# Reading an antibody interface with epithelial splicing regulatory protein 2

The target is an RRM domain of human epithelial splicing regulatory protein 2: DCVRLRGLPYTATIEDILSFLGEAAADIRPHGVHMVLNQQGRPSGDAFIQMTSAERALAAAQRCHKKVMKERYVEVVPCST

The starting binder is an antibody Fv: VH: QVQLVQSGAEVKKPGASVKVSCKASGYTSTDGFMHWVRQAPGQGLEWMGYIFPYDGFTNYHQNFKDRVTMTRDTSISTAYMELSRLRSDDTAVYYCARSESDPDGGKGLDPWGQGTTVTVSS VL: DIVMSQSPSSLSASVGDRVTITCKSSQSLYYEYDGKNFLAWYQQKPGKSPKLLIYWASTRASGVPDRFSGSGSGTDFTLTISSLQPEDFATYYCQQSLDGYTFGQGTKLEIK

In silico complex, binder last:
């Protein structure tokens, strides 16, 4: 019921993530976008997106995996919380 | 090897627009990003933005956001940069340059086009 | 914008000299995901387009002679030419690519 985004641009925002996911953004749980920061509070390159179901998580990964956000290809893989 | 060939020099009056082209040739096995960088006479390099030719996504530097439009025609491997409402301080050499995409980000700009001189004068 | 400051603005040197050029960024160029500093160096001769020399702070681009080397991390970076050749008289630029793309102001290397 979760997808992991890897390789985010350093400047990625939540708005960038929602735009990147496009139609799949409708399948995100409330407050389900979690950007990961390192120990210094800087972007780590990872985010976790809580989806409404495992089926929706798989669909999002299949549609979005290795698509471009800004200047980088972003990996989208299903994950468990 | 990828080679970038730009359109010829332009002379424009203030208030006009200019559209510079950049044609990629040679073998390319991966998609990349096309950047535009300008250099006023005797000055340094100024990044204007990039376009991703596959889907047309653009990212413009704030200084140009209201006046620049970057486009492409993938059928002829050509990127375009259009700058509107030209001023005399837009006189510069305009370069296109390519960057590679993931997985190895940050590899710089290589190759560069030969440059296009744009002169804005009354 | 991440500000890039080069030093010196110009210098004179002789063939065979060892020269160094420094570049300082207003914030760290290290991106933990890649484990790299997003810092590049370019050479530009008069009337020509820039040529990539170094990326990731210390990696030479293909075809660049080994007398060119880059070092540094975080906010402080150095380009070194170990034995200056006649063809090395040019202007050199550093460039960050972590947040947008910003060039230093350039360092003009002239023949003494």
């Amino acid at each position: 019921d979760c997808v992991r985004l890897r390789g985010l641009p350093y400047t990625a925002t939540i708005e960038d993530i929602l735009s990147f996911l496009g139609e799949a953004a409708a399948d995100i749980r409330p407050h389900g976008v979690h950007m990961v920061l390192n120990q210094q509070g800087r972007p780590s390159g990872d985010a976790f997106i809580q989806m409404t179901s495992a089926e929706r998580a798989l669909a999002a990964a299949q549609r979005c995996h290795k698509k471009v956000m800004k200047e980088r290809y972003v990996e989208v893989v299903p994950c468990s919380t | 090897q990828v080679q970038l060939v730009q359109s010829g020099a332009e002379v424009k009056k203030p208030g006009a627009s200019v559209k510079v082209s950049c044609k990629a040739s040679g073998y390319t096995s991966t998609d990349g990003f096309m950047h535009w960088v300008r250099q006023a006479p005797g000055q340094g390099l100024e990044w204007m933005g990039y376009i991703f030719p596959y889907d047309g996504f653009t990212n413009y530097h704030q200084n140009f956001k209201d006046r620049v439009t970057m486009t492409r025609d993938t059928s002829i491997s050509t990127a375009y940069m259009e700058l509107s409402r030209l001023r005399s301080d837009d006189t510069a050499v305009y370069y296109c340059a390519r960057s590679e995409s993931d997985p190895d980000g940050g590899k710089g700009l290589d190759p560069w086009g030969q440059g296009t001189t744009v002169t804005v004068s009354s | 914008d991440i500000v890039m400051s080069q030093s010196p603005s110009s210098l004179s040197a002789s063939v065979g000299d060892r020269v160094t050029i420094t570049c300082k960024s207003s914030q760290s160029l290290y991106y933990e995901y890649d484990g790299k500093n997003f810092l590049a160096w370019y050479q530009q001769k008069p009337g020509k387009s820039p040529k990539l020399l170094i990326y990731w702070a210390s990696t030479r681009a293909s075809g660049v002679p080994d007398r060119f080397s880059g070092s540094g991390s975080g906010t402080d970076f150095t380009l070194t030419i170990s034995s200056l050749q006649p063809e090395d008289f040019a202007t050199y630029y550093c460039q960050q690519s972590l947040d947008g793309y910003t060039f230093g102001q350039g360092t003009k290397l002239e023949i003494k």

The site spans target strands and loops. The light chain meets the stretches Arg6–Thr11 and Asn38–Gly45, plus Arg72, while the heavy chain covers Val68–Tyr73. Numbering runs sequentially along each chain, without an antibody numbering scheme. All structures and binding effects here are computed, and none is measured.

## The heavy-chain edge and the light-chain loops

Step 1. Heavy-chain Phe57 rests against target Lys70. What follows from Phe57→Ile?

Prediction: The modelled interaction stays about the same, and the replacement is not kept. Ile57 makes no lasting contact, and heavy-chain Tyr50 loses its hydrogen bond to the Lys70 backbone. Heavy-chain Phe33 now touches that lysine, perhaps compensating.

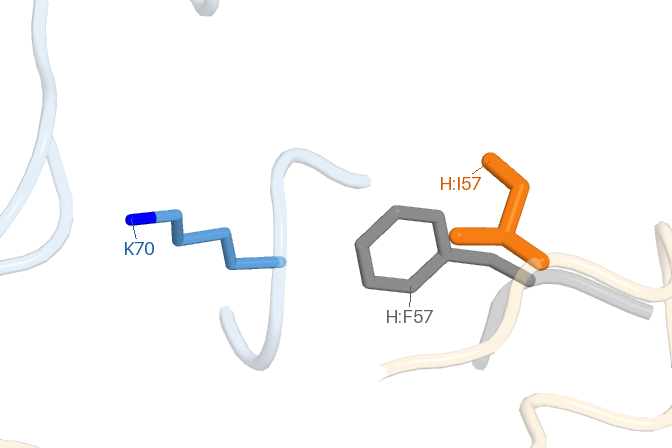
Heavy-chain Phe57→Ile beside target Lys70, with the old side chain gray, the new one orange and the target blue. In every panel, a dashed line is a polar contact in that particular model; the text goes by what most predictions agree on, which may be fewer bonds.

Step 2. Light-chain Ser28 hydrogen-bonds to target Arg42, and light-chain Leu98 lies against target Tyr10. How do Ser28→Thr and Leu98→Asp fare together?

Prediction: This variant is expected to be a far weaker binder, with no reliable bound arrangement. Putting a charge against an aromatic ring may be costly, though the threonine could also contribute.

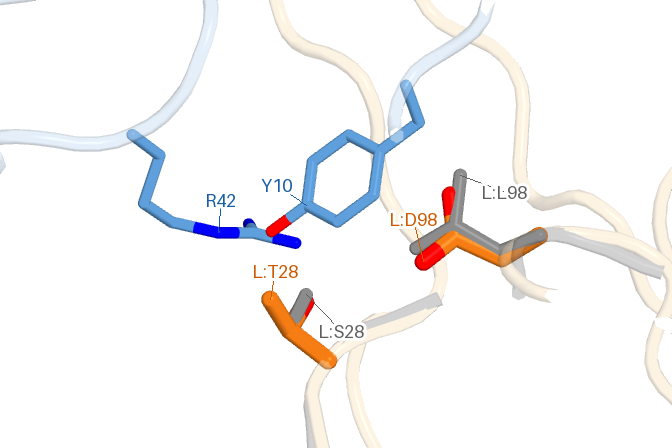
Light-chain Leu98→Asp and Ser28→Thr, laid onto the earlier pose near target Tyr10 and Arg42.

## Aromatic contacts across the site

Step 3. Light-chain Tyr33 covers target Arg6, Gly7 and Gly45. What does Tyr33→Leu do?

Prediction: The modelled interaction gets much weaker, and the antibody cannot be placed with confidence. Glycines leave backbone exposed, which a flat ring probably covers better than a branched side chain.

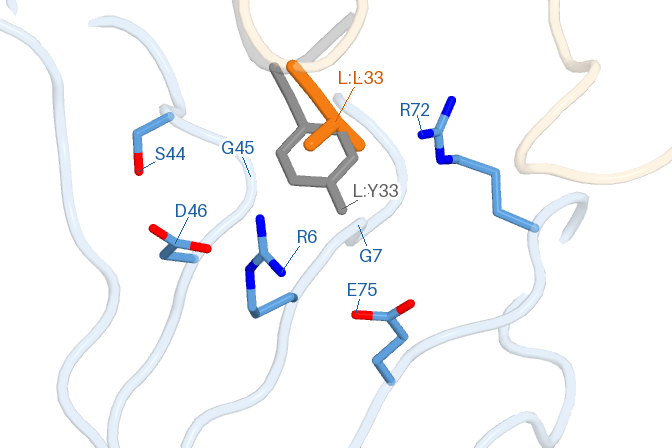
Light-chain Tyr33→Leu, overlaid on the earlier pose by target Arg6, Gly7 and Gly45.

Step 4. Heavy-chain Phe33 touches target Val68 and Glu71. What happens with Phe33→Glu?

Prediction: A far weaker binder is expected, its position uncertain. The glutamate likely gives up nonpolar contact with Val68 while bringing a like charge toward Glu71.

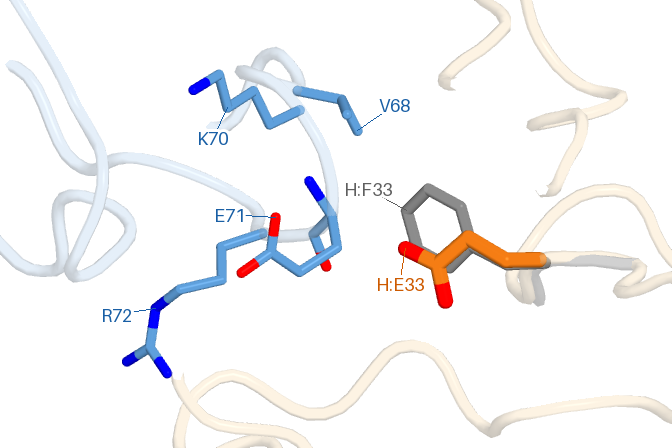
Heavy-chain Phe33→Glu, overlaid on the earlier pose by target Val68 and Glu71.

Step 5. Heavy-chain Asp102 contacts target Tyr73, while light-chain Leu98 meets target Tyr10. What about Asp102→Ile with Leu98→Trp?

Prediction: The modelled interaction weakens sharply, leaving no dependable pose. Tryptophan may be too bulky here, but neither replacement is tested alone.

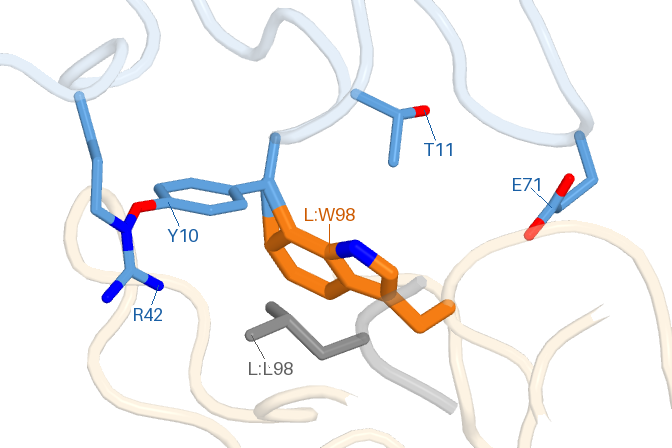
Light-chain Leu98→Trp near target Tyr10, Thr11, Arg42 and Glu71.

Step 6. Heavy-chain Tyr50 lies against target Lys70 and Glu71 and hydrogen-bonds to them. Light-chain Tyr31 hydrogen-bonds to the target's Leu8 backbone and touches its Tyr10 and Gly45. How do Tyr50→Phe and Tyr31→Ile compare?

Prediction: The variant is expected to be a much weaker binder, and its placement is unresolved. Both replacements remove a hydrogen-bonding hydroxyl, and isoleucine also removes a ring, so either could be responsible.

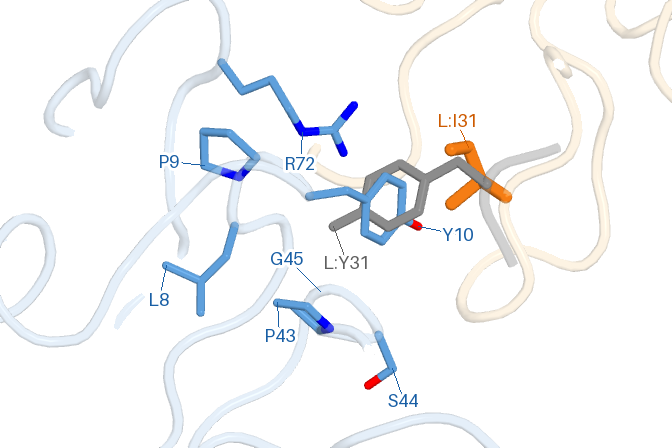
Light-chain Tyr31→Ile near target Leu8, Tyr10 and Gly45.

Step 7. Return to light-chain Tyr33, over target Arg6, Gly7 and Gly45. What comes of a small polar replacement, Tyr33→Thr?

Prediction: The modelled interaction gets far weaker, without a trustworthy pose. Threonine offers a hydroxyl but presumably lacks the ring's reach and breadth.

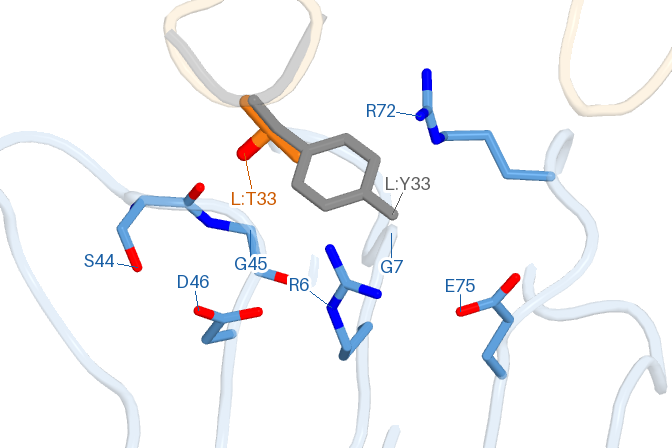
Light-chain Tyr33→Thr, set onto the earlier pose beside target Arg6, Gly7 and Gly45.

Step 8. Suppose light-chain Tyr33→Asn, on that same patch, accompanies light-chain Leu98→Tyr, where leucine meets target Tyr10. What would you expect?

Prediction: This is expected to be a far weaker binder, with no clear bound position. Asparagine probably leaves the glycine patch poorly covered, while the effect of Tyr98 cannot be separated. The starting design remains the best design so far.

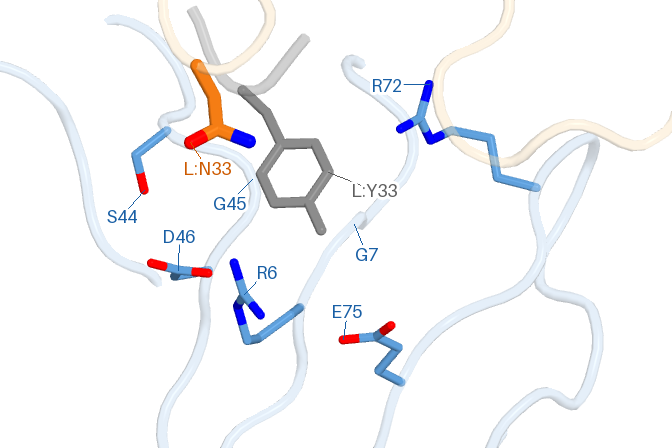
Light-chain Tyr33→Asn, set onto the earlier pose beside target Arg6, Gly7 and Gly45.

## Around target Val68, Tyr10 and Asn38

Step 9. Heavy-chain Phe57 leans on target Lys70, and light-chain Gln27 has no steady target partner. What do Phe57→Arg and Gln27→Met do together?

Prediction: The modelled interaction gets stronger, and both replacements carry forward. Arg57 lies against target Val68 and hydrogen-bonds to its backbone, while Met27 reaches target Tyr10. Heavy-chain Phe33 lets go of Val68, and heavy-chain Tyr50 of Lys70. The new contacts seem to outweigh these losses, though neither replacement can take sole credit.

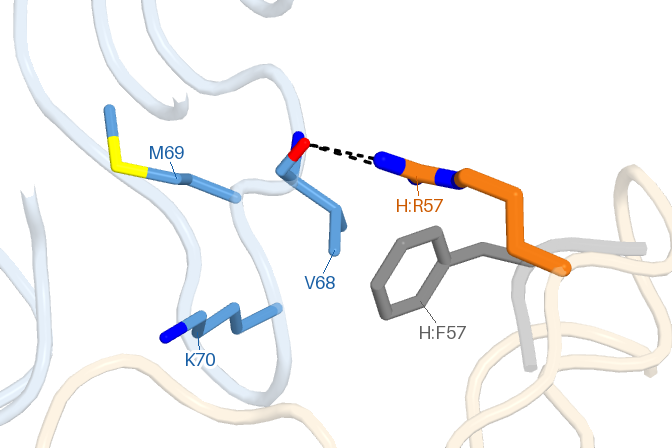
Heavy-chain Phe57→Arg beside target Val68, Met69 and Lys70.

Step 10. Light-chain Glu32 hydrogen-bonds to target Asn38. How does Glu32→Ser compare with the best design so far?

Prediction: Expected binding is essentially unchanged, so Glu32 stays. Serine also bonds to Asn38, suggesting that this contact needs no negative charge.

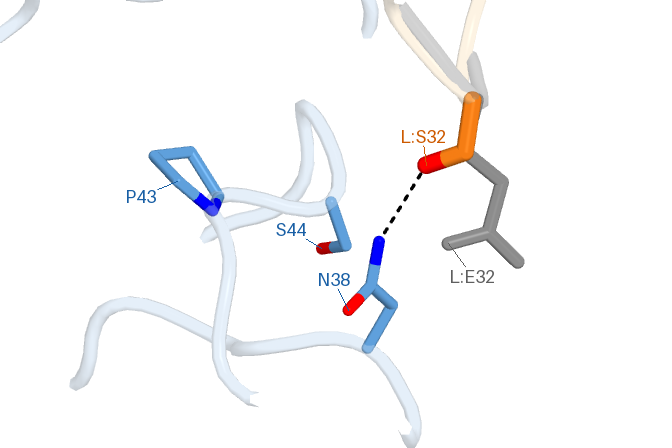
Light-chain Glu32→Ser beside target Asn38, Pro43 and Ser44.

Step 11. Heavy-chain Ser29 makes no lasting target contact, while heavy-chain Phe52 touches target Val68. What follows from Ser29→Phe with Phe52→Trp?

Prediction: The variant is expected to be a stronger binder and becomes the best design so far. Trp52 still meets Val68, and Phe29 finds no steady partner. Heavy-chain Tyr50 gains a hydrogen bond to target Glu71, while heavy-chain Ser101 slips off target Tyr73. The broader tryptophan ring may fit better, but an indirect contribution from Phe29 remains possible.

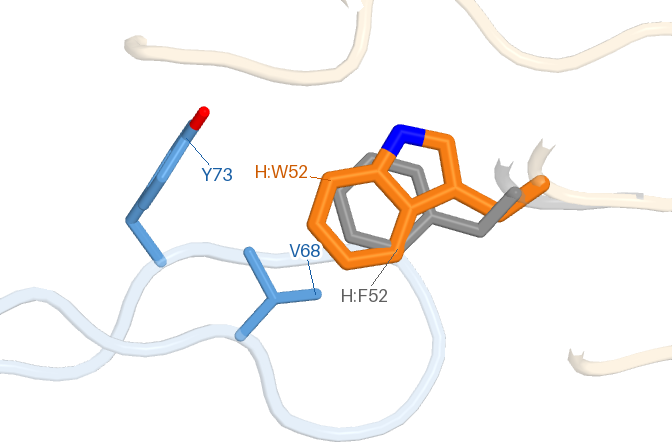
Heavy-chain Phe52→Trp near target Val68 and Tyr73.

## The CDR-L1 tyrosines

Step 12. Light-chain Tyr31 hydrogen-bonds to the target's Leu8 backbone and touches its Pro9, Tyr10 and Gly45. Light-chain Tyr33 still covers target Arg6, Gly7 and Gly45. What happens with Tyr31→Leu and Tyr33→Asp?

Prediction: The modelled interaction becomes much weaker, and no convincing pose emerges. Losing both rings probably strips away close packing, although their shares are unknown.

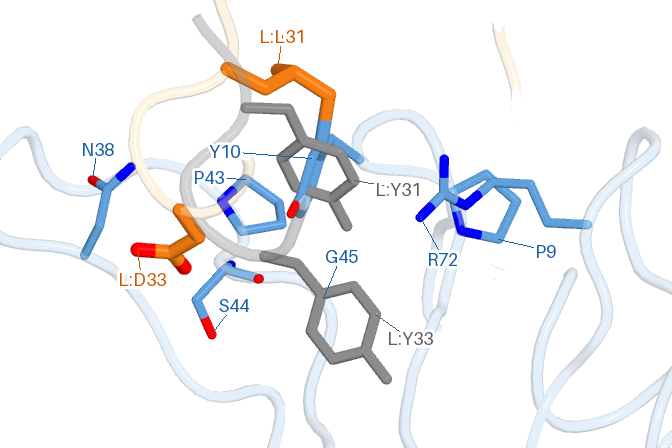
Light-chain Tyr33→Asp and Tyr31→Leu near target Pro9, Tyr10 and Gly45.

Step 13. Next to light-chain Tyr33 on the glycine patch, light-chain Asp34 forms a salt bridge with target Arg72. How do Tyr33→Gly and Asp34→Leu fare?

Prediction: A far weaker binder is expected, with no reliable placement. Glycine has no side chain to pack and leucine cannot pair with a charge, so both losses could matter.

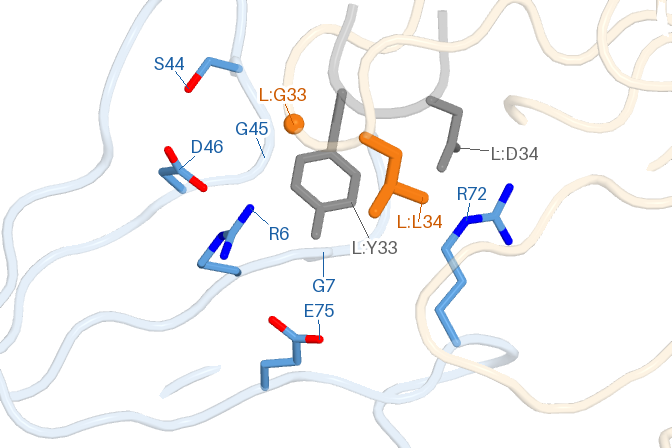
Light-chain Tyr33→Gly and Asp34→Leu near target Arg6, Gly7, Gly45 and Arg72.

Step 14. Heavy-chain Asp102 now touches target Arg72 and Tyr73, hydrogen-bonding to the latter's backbone. Light-chain Tyr31 holds its place by target Leu8, Pro9, Tyr10 and Gly45. What about Asp102→Ile with Tyr31→Lys?

Prediction: The modelled interaction gets far weaker and the pose is uncertain, so the step 11 design stands. Lysine may be a poor substitute for a ring near positively charged Arg72, but Ile102 could share the blame.

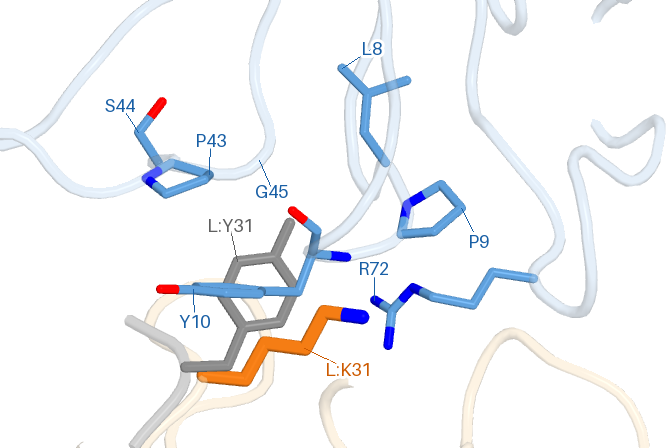
Light-chain Tyr31→Lys, laid onto the earlier pose near target Leu8, Pro9, Tyr10 and Arg72.

## CDR-H3 and target Glu71–Tyr73

Step 15. Heavy-chain Ser101 only grazes target Glu71 and Tyr73. What does Ser101→Val do?

Prediction: The modelled interaction gets stronger, and valine is kept. It nestles against target Val68, Arg72 and Tyr73, probably filling space that serine leaves open. Heavy-chain Asp102 now touches Glu71 and forms a backbone-to-backbone hydrogen bond with it, although their negative charges come close.

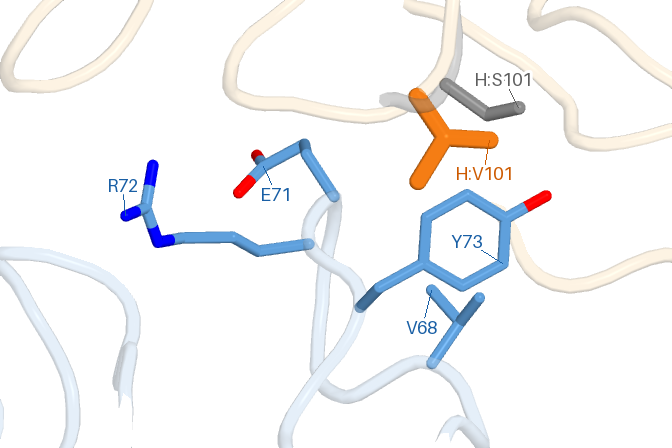
Heavy-chain Ser101→Val among target Val68, Glu71, Arg72 and Tyr73.

Step 16. Heavy-chain Asp102 sits against target Glu71 and Arg72, with that backbone bond and nearby like charge. What follows from Asp102→Leu?

Prediction: The variant is expected to bind about equally well, and Asp102 remains. Leucine preserves the packing and backbone bond, removes the like charge and adds a backbone bond to target Tyr73. These contacts do not explain the absence of a gain.

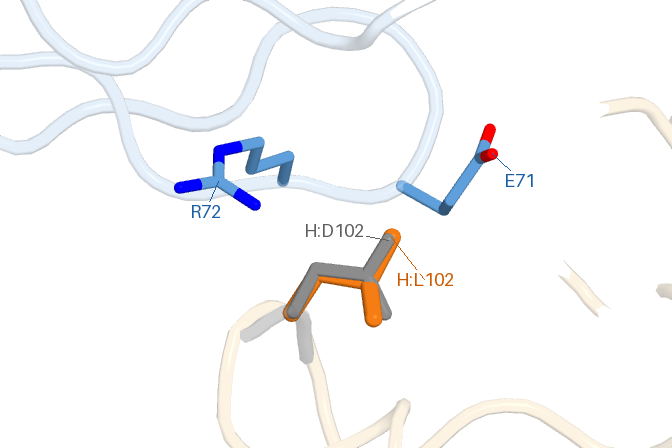
Heavy-chain Asp102→Leu beside target Glu71 and Arg72.

## The whole interface

The best design overall comes from step 15 and is expected to be a far stronger binder than the start. It carries heavy-chain Ser29→Phe, Phe52→Trp, Phe57→Arg and Ser101→Val, with light-chain Gln27→Met.

Its sequence is: VH: QVQLVQSGAEVKKPGASVKVSCKASGYTFTDGFMHWVRQAPGQGLEWMGYIWPYDGRTNYHQNFKDRVTMTRDTSISTAYMELSRLRSDDTAVYYCARSEVDPDGGKGLDPWGQGTTVTVSS VL: DIVMSQSPSSLSASVGDRVTITCKSSMSLYYEYDGKNFLAWYQQKPGKSPKLLIYWASTRASGVPDRFSGSGSGTDFTLTISSLQPEDFATYYCQQSLDGYTFGQGTKLEIK

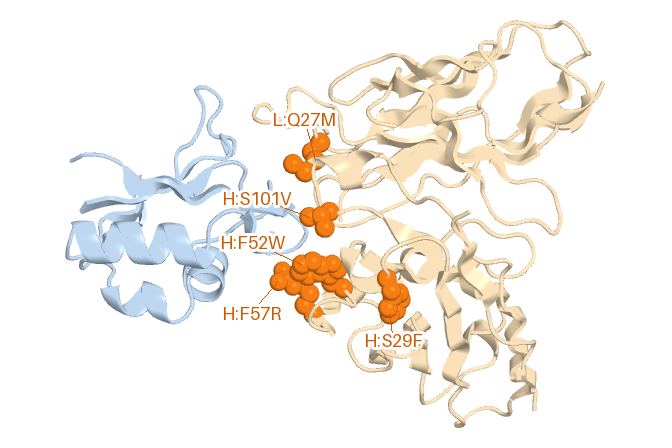
The final complex, with the target pale blue, the binder pale orange and side chains that differ from the start as orange spheres.

What does this target want? On the light chain, the predictions favor Tyr33 lying over target Gly7 and Gly45. Paired replacements also support keeping Tyr31 bonded to the target's Leu8 backbone, Asp34 opposite target Arg72, and nonpolar Met27 and Leu98 around target Tyr10. Light-chain position 32 accepts either glutamate or serine as a partner for target Asn38.

On the heavy chain, they favor Phe33 against target Glu71 and a compact nonpolar Val101 among target Val68, Arg72 and Tyr73. Hydrogen-bonding Tyr50 and Arg57, and aromatic Trp52, have support only from pairs. Heavy-chain position 102, which bonds through its backbone, accepts aspartate or leucine.

The predictions argue against trading the light-chain rings at 31 and 33 for nonaromatic side chains, or placing an acid at heavy-chain position 33. Less certainly, they disfavor charged or bulky aromatic residues at light-chain position 98 and isoleucine at heavy-chain position 102.